Designing a minibinder against 6-carboxy-5,6,7,8-tetrahydropterin synthase

The target is 6-carboxy-5,6,7,8-tetrahydropterin synthase from Maricaulaceae. Its site combines strands and loops, with histidines, glutamates, nonpolar side chains and exposed backbone.

Target sequence: MMLISAQVNIEAAHFTPFGADDDARRQIHGHSYLVRAWVAAEPGVEDLDRLRDDLTTVAQPLDHALLNEVEGLAGPSMEAIADFVAQRLAPLWPGLRKVSVARPTLGYEVIRELV

Starting 94-residue binder: PRPELQRLINEARIEKDADTAIGKLAGFFERAGDRRSAQIARAIQEEYRQGASPEALAAALDALEDHNLGEPHESVRILTVILINQVKKVVLAQ

Structure prediction before any mutation:
Amino acid sequence: MMLISAQVNIEAAHFTPFGADDDARRQIHGHSYLVRAWVAAEPGVEDLDRLRDDLTTVAQPLDHALLNEVEGLAGPSMEAIADFVAQRLAPLWPGLRKVSVARPTLGYEVIRELV
Amino acid sequence: PRPELQRLINEARIEKDADTAIGKLAGFFERAGDRRSAQIARAIQEEYRQGASPEALAAALDALEDHNLGEPHESVRILTVILINQVKKVVLAQ
């Protein structure tokens, strides 16, 4: 059994809901995120393309969105993005092992492991 | 242009009037010197005034979004496309 993986870039923005009205954190800030998923599977070209397509589809509501207003997203955080994607991808891919969300320019990464 | 985009996004989030939302979007592109995007946005505004369906207007805004995905400056691209999508929400709520 091997792990196969795919990734998608999304671009999104958020603001923190706390602080005074002129707090810089309440301004809208846009970031690029790298979202990756790993699945235990027998590898094939169709399986890899399907994983990428499914990952793209489940991540689409986050792309070019204001994360504070995305339905089903617990909050505008990398952790919430990882959970959002994992919840929607797992029914399509029972072998899903982990999802990561990274901010490559900052070197930040959140990894949600399922098994 | 980021402070203006931030302000316009916040305005679009609470806007109820599609003509106003589309007009502010077009005005942004005019002030930015993006003549092609401005022309598209003004055409969308005119289609709204002529009674185009929310679905037709949303499709035209999708095309405007696609055009703006080519913006090379990341932060401007992200905020511009989010603004277009907020305007689309106003249109679809009509």

Binder helix 5 lies against the target's strands and H64 loop, while helix 1 reaches target F15, I28, L66 and E69. All structures and outcomes here are computed predictions, not lab measurements. Each round starts from the working design, meaning the best so far.

1. The variant with Q to I at position 6, R to V at 13 and E to P at 74 is predicted to bind far worse. It cannot be placed reliably on the target. The original residues hydrogen-bond to target I28 and S32 and form a salt bridge with target E69. Nonpolar replacements cannot supply those bonds, though no single substitution can be blamed.

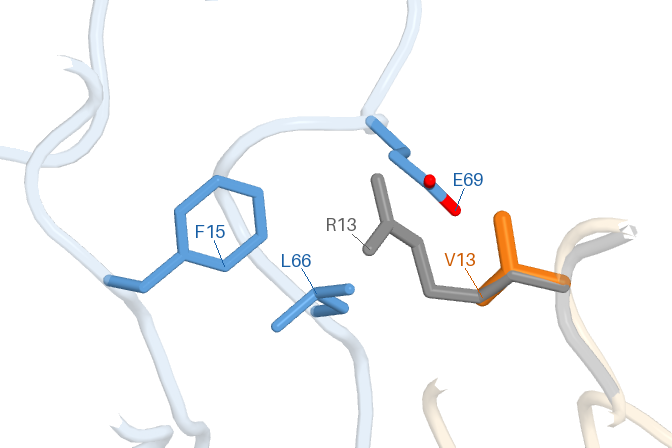
R to V at position 13, overlaid on the earlier pose, with the old side chain gray, the new orange, and target F15, L66 and E69 blue. In every panel, a dashed line is a polar contact in that particular model; the text counts only contacts that most of the models share.

2. For R to W at position 13, I to N at 78 and I to S at 82, binding is expected to fall sharply. No clear binding mode emerges. The isoleucines cover the target's strands and H64 loop, so polar replacements probably sacrifice packing, while tryptophan removes the charge facing target E69.

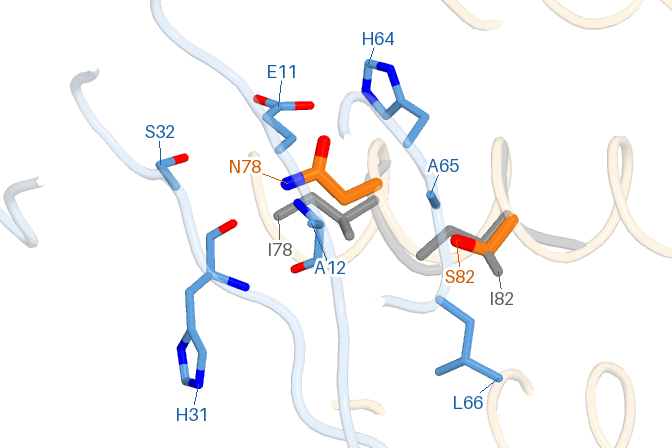
I to N at position 78 and I to S at 82, overlaid near target E11, H31 and H64.

3. With Q to F at position 6, R to T at 77 and I to Q at 78, modelled binding is much weaker than in the working design. The new contacts are uncertain, but threonine cannot reproduce binder R77's salt bridge to target E11, nor phenylalanine the hydrogen bond to target I28.

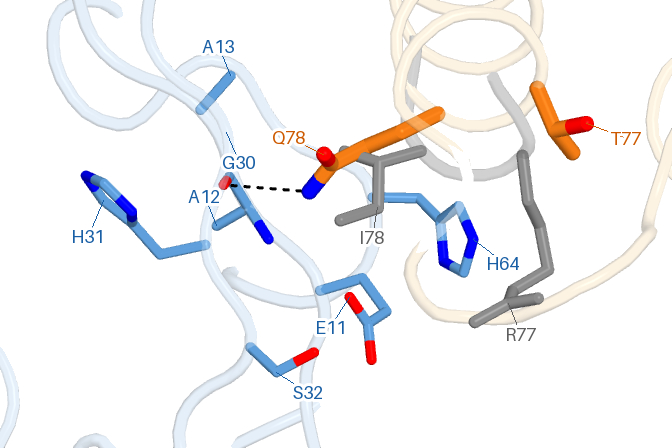
I to Q at position 78 and R to T at 77, beside target E11, G30 and H31.

4. With R to S at position 77, I to M at 78 and L to Q at 79, the binder is predicted to hold on far less avidly. Its placement is unresolved. Binder L79 only grazes the target beforehand, so losing the salt bridge to target E11 or disturbing the strand packing may matter more.

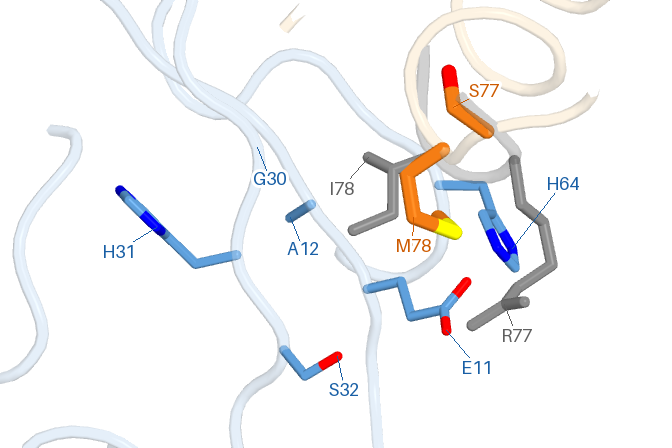
I to M at position 78 and R to S at 77, overlaid near target E11, G30 and H31.

5. The variant with I to L at position 9, N to S at 85 and Q to K at 86 binds far worse in the prediction. Originally, binder I9 rests on target I28, N85 bonds to target H64's backbone, and Q86 skims target L66 and E69. Serine may be too short for that bond, but there is no trustworthy complex to check.

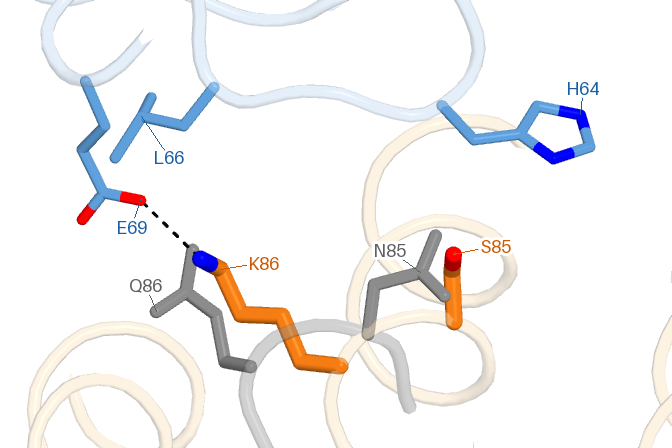
Q to K at position 86 and N to S at 85, beside target H64, L66 and E69.

6. For I to V at position 82, the model expects binding to rise. Valine keeps isoleucine's contacts with target A13, H64 and A65 and adds L66, while binder E65 gains packing and a hydrogen bond with target H64. Shedding one carbon may let the helix settle more comfortably. V82 joins the working design.

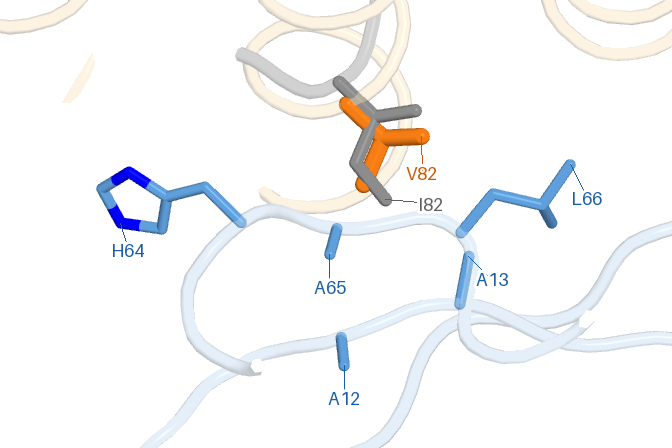
I to V at position 82, beside target A13, H64, A65 and L66.

7. With S to E at position 75, computed binding is about as strong as in the working design. Serine has no consistent partner, whereas glutamate hydrogen-bonds to target G30's backbone. The cost of stripping water from a carboxylate may offset that gain. The working design keeps serine.

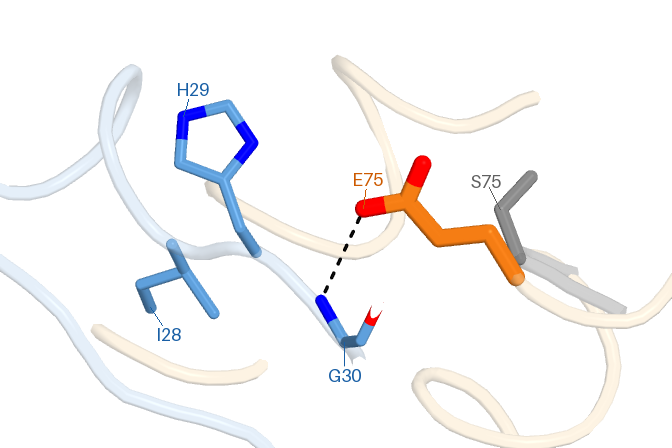
S to E at position 75, beside target I28, H29 and G30.

8. With E to H at position 74, V to Y at 82 and N to T at 85, the binder is expected to attach much less avidly. No dependable pose results. Tyrosine plausibly overfills valine's space against target A13 and H64, and threonine may miss asparagine's bond to the H64 backbone.

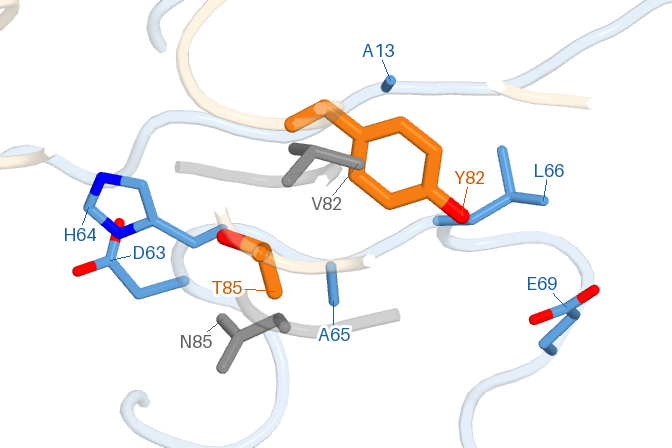
V to Y at position 82 and N to T at 85, beside target A13, H64 and L66.

9. The variant with I to A at position 78 is predicted to bind better. Alanine gives up target E11 and A12 but still touches G30 and H31. Binder E74 now lies against target H31 and S32, bonds to the S32 backbone instead of its side chain, and escapes the like charge of target E11. A smaller residue apparently lets its neighbours fit the strands better. A78 is carried forward.

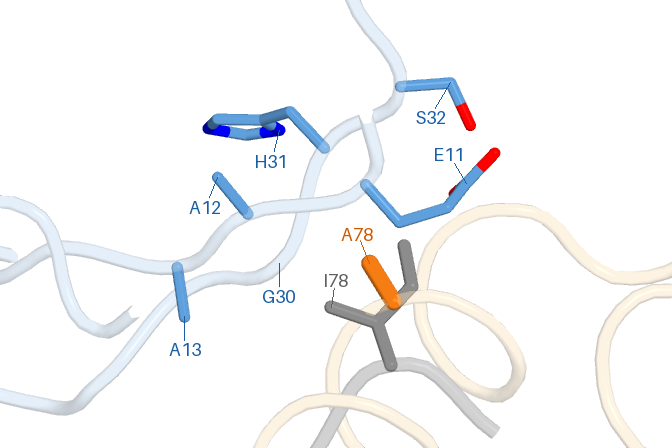
I to A at position 78, beside target E11, A12, G30 and H31.

10. For E to G at position 74, expected binding falls steeply. Glutamate nestles against target H31, S32 and T105, hydrogen-bonds to the latter two and pairs with target R103. Glycine merely brushes S32, and its flexibility may also loosen the helix.

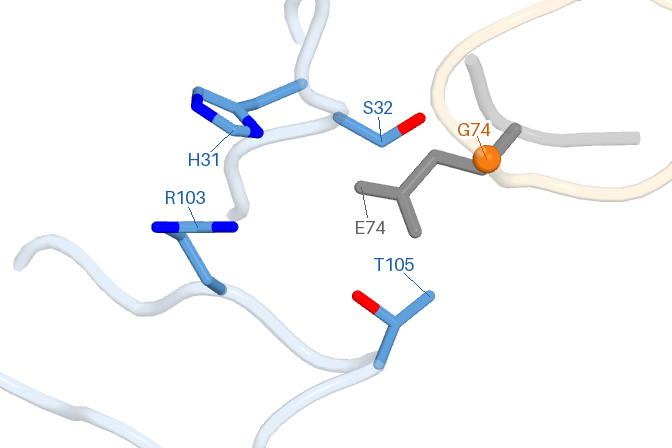
E to G at position 74, beside target H31, S32, R103 and T105.

11. With Q to N at position 6, E to D at 74 and L to I at 79, the modelled interaction is far weaker. Binder N6 bonds to the backbone of target A24 instead of I28, and I79 trades target I28 for H29. Of glutamate's network, D74 retains only the hydrogen bond to target T105. Reach probably matters even when charge is preserved, though the effects are not separated.

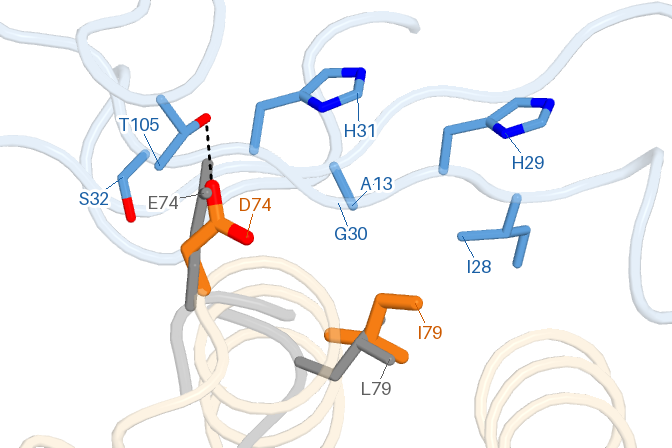
E to D at position 74 and L to I at 79, beside target I28, G30, S32 and T105.

12. With R to M at position 13, the binder is predicted to grip far less avidly. Methionine keeps contact with target L66 and adds I28, but the salt bridge to target E69 disappears and binder L79 leaves target G30. New bonds from binder N10 to the target backbone at A24 and R26 do not compensate, suggesting that the charge pair helps position helix 1.

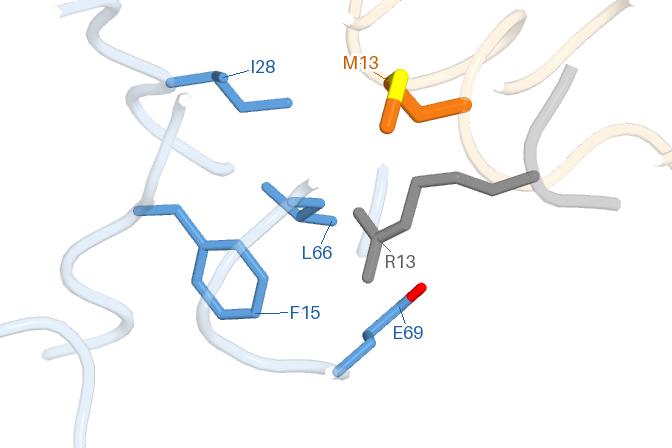
R to M at position 13, beside target F15, I28, L66 and E69.

13. The variant with R to K at position 13, V to H at 81 and V to W at 82 is computed to bind far worse. It finds no convincing placement. Lysine preserves the charge, so the likelier trouble is bulky rings where the valines fit against target E11, A13 and H64.

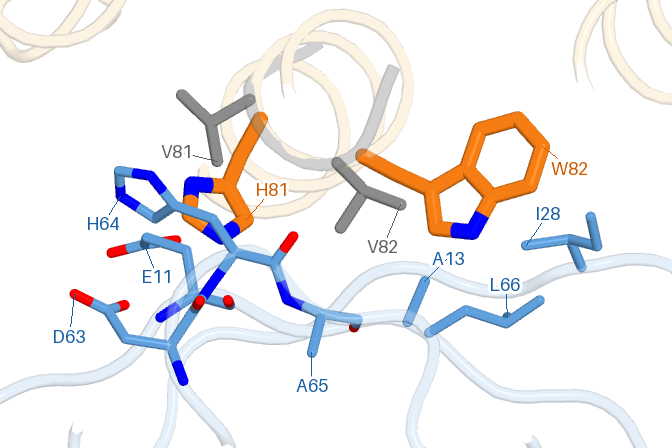
V to W at position 82 and V to H at 81, overlaid near target E11, A13 and H64.

14. For L to F at position 79, the model expects a large drop in binding. Phenylalanine retains leucine's contacts with target I28 and G30 and adds A13 and H29. The contacts alone do not explain this result.

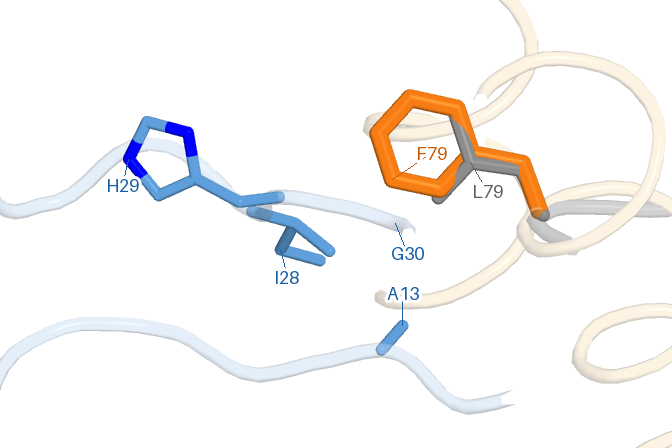
L to F at position 79, beside target A13, I28, H29 and G30.

15. With A to Q at position 78, predicted binding is much weaker than in the working design. The binder has no well-defined position. Alanine sits against target G30 and H31, where a long polar side chain probably lacks both room and bonding partners.

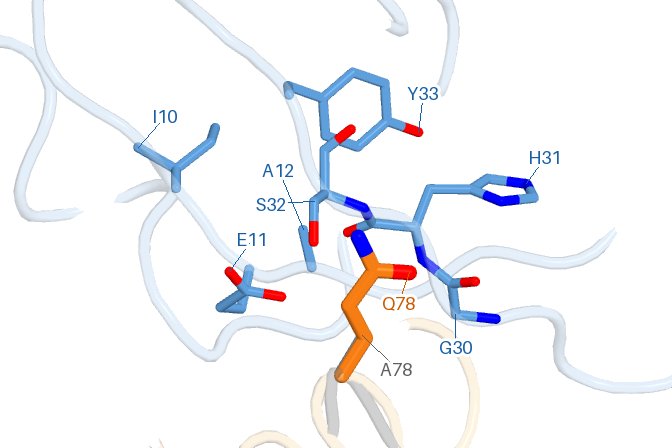
A to Q at position 78, overlaid near target E11, G30 and H31.

16. With R to M at position 13, R to Q at 77 and N to H at 85, the binder is expected to engage far less avidly. Its contacts cannot be assigned reliably. The charges that pair with target E69 and E11 are gone, and histidine may not reproduce asparagine's bond to target H64.

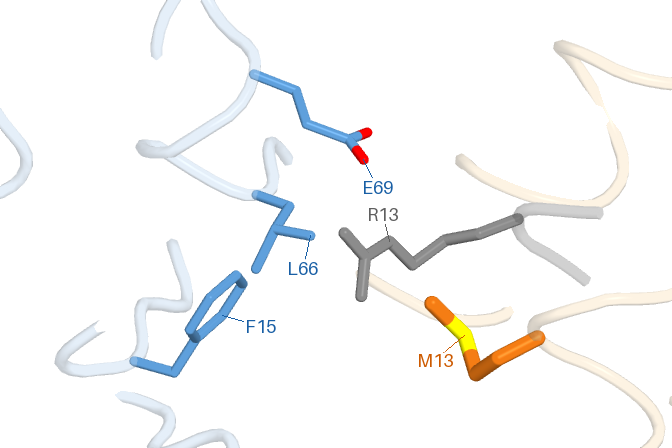
R to M at position 13, overlaid near target F15, L66 and E69.

17. The variant with R to I at position 2, E to A at 65 and S to E at 75 is predicted to bind better. Position 2 makes no lasting contact either way, and binder A65 largely releases target H64. Where serine skims target G30, E75 presses against it and hydrogen-bonds to its backbone and to target H29. Binder V82 regains target L66, while E74 loses its salt bridge to target R103. E75 may contribute, but alone it makes little difference in round 7, before A78 is present, so credit stays with the set. All three are kept.

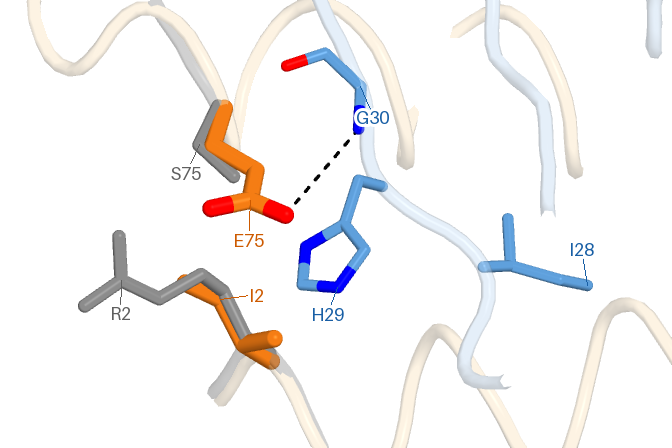
S to E at position 75 and R to I at 2, with target I28, H29 and G30.

18. For V to T at position 81, binding is expected to fall. Threonine keeps valine's contact with target H64 but loses E11. Binder L69 picks up target E11 and E74 pairs with target R103 again, without making up the difference. The side chains are similar in size, so the hydroxyl is the likely liability.

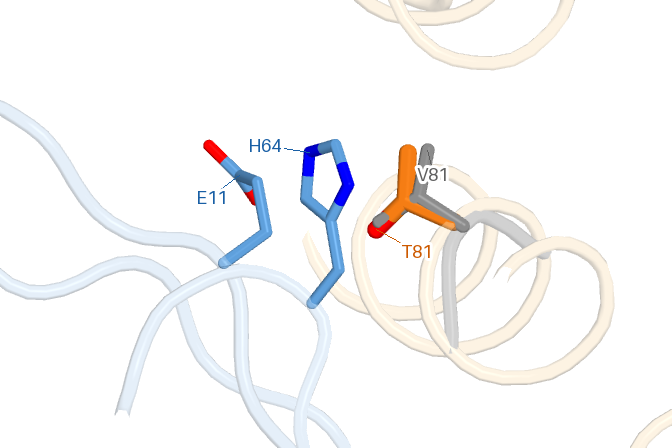
V to T at position 81, beside target E11 and H64.

The best design comes from round 17 and is predicted to bind far better than the start. It carries the new residues I2, A65, E75, A78 and V82.

Final sequence: PIPELQRLINEARIEKDADTAIGKLAGFFERAGDRRSAQIARAIQEEYRQGASPEALAAALDALADHNLGEPHEEVRALTVVLINQVKKVVLAQ

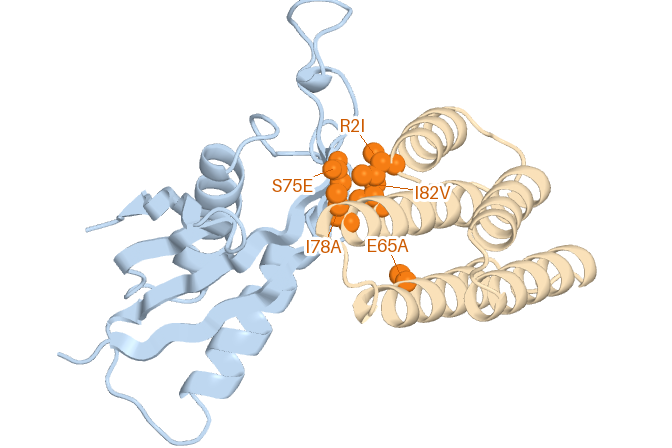
The final complex, with the target pale blue, the binder pale orange and side chains that differ from the start as orange spheres.

The predictions favor a compact nonpolar centre on binder helix 5: A78 against target G30 and H31, L79 against I28 and G30, and V81 and V82 around H64. Around it, they favor polar side chains with enough reach: binder E74 to target S32 and T105, Q6 and N85 to the target backbone at I28 and H64, and possibly E75 to target H29 and G30. Binder R13 and R77 pair with target E69 and E11, and I9 covers target I28, although positions 6, 9, 77 and 85 are only varied in combinations. The predictions argue against shortening E74, removing R13's charge, or putting aromatic bulk or polar groups into the nonpolar centre.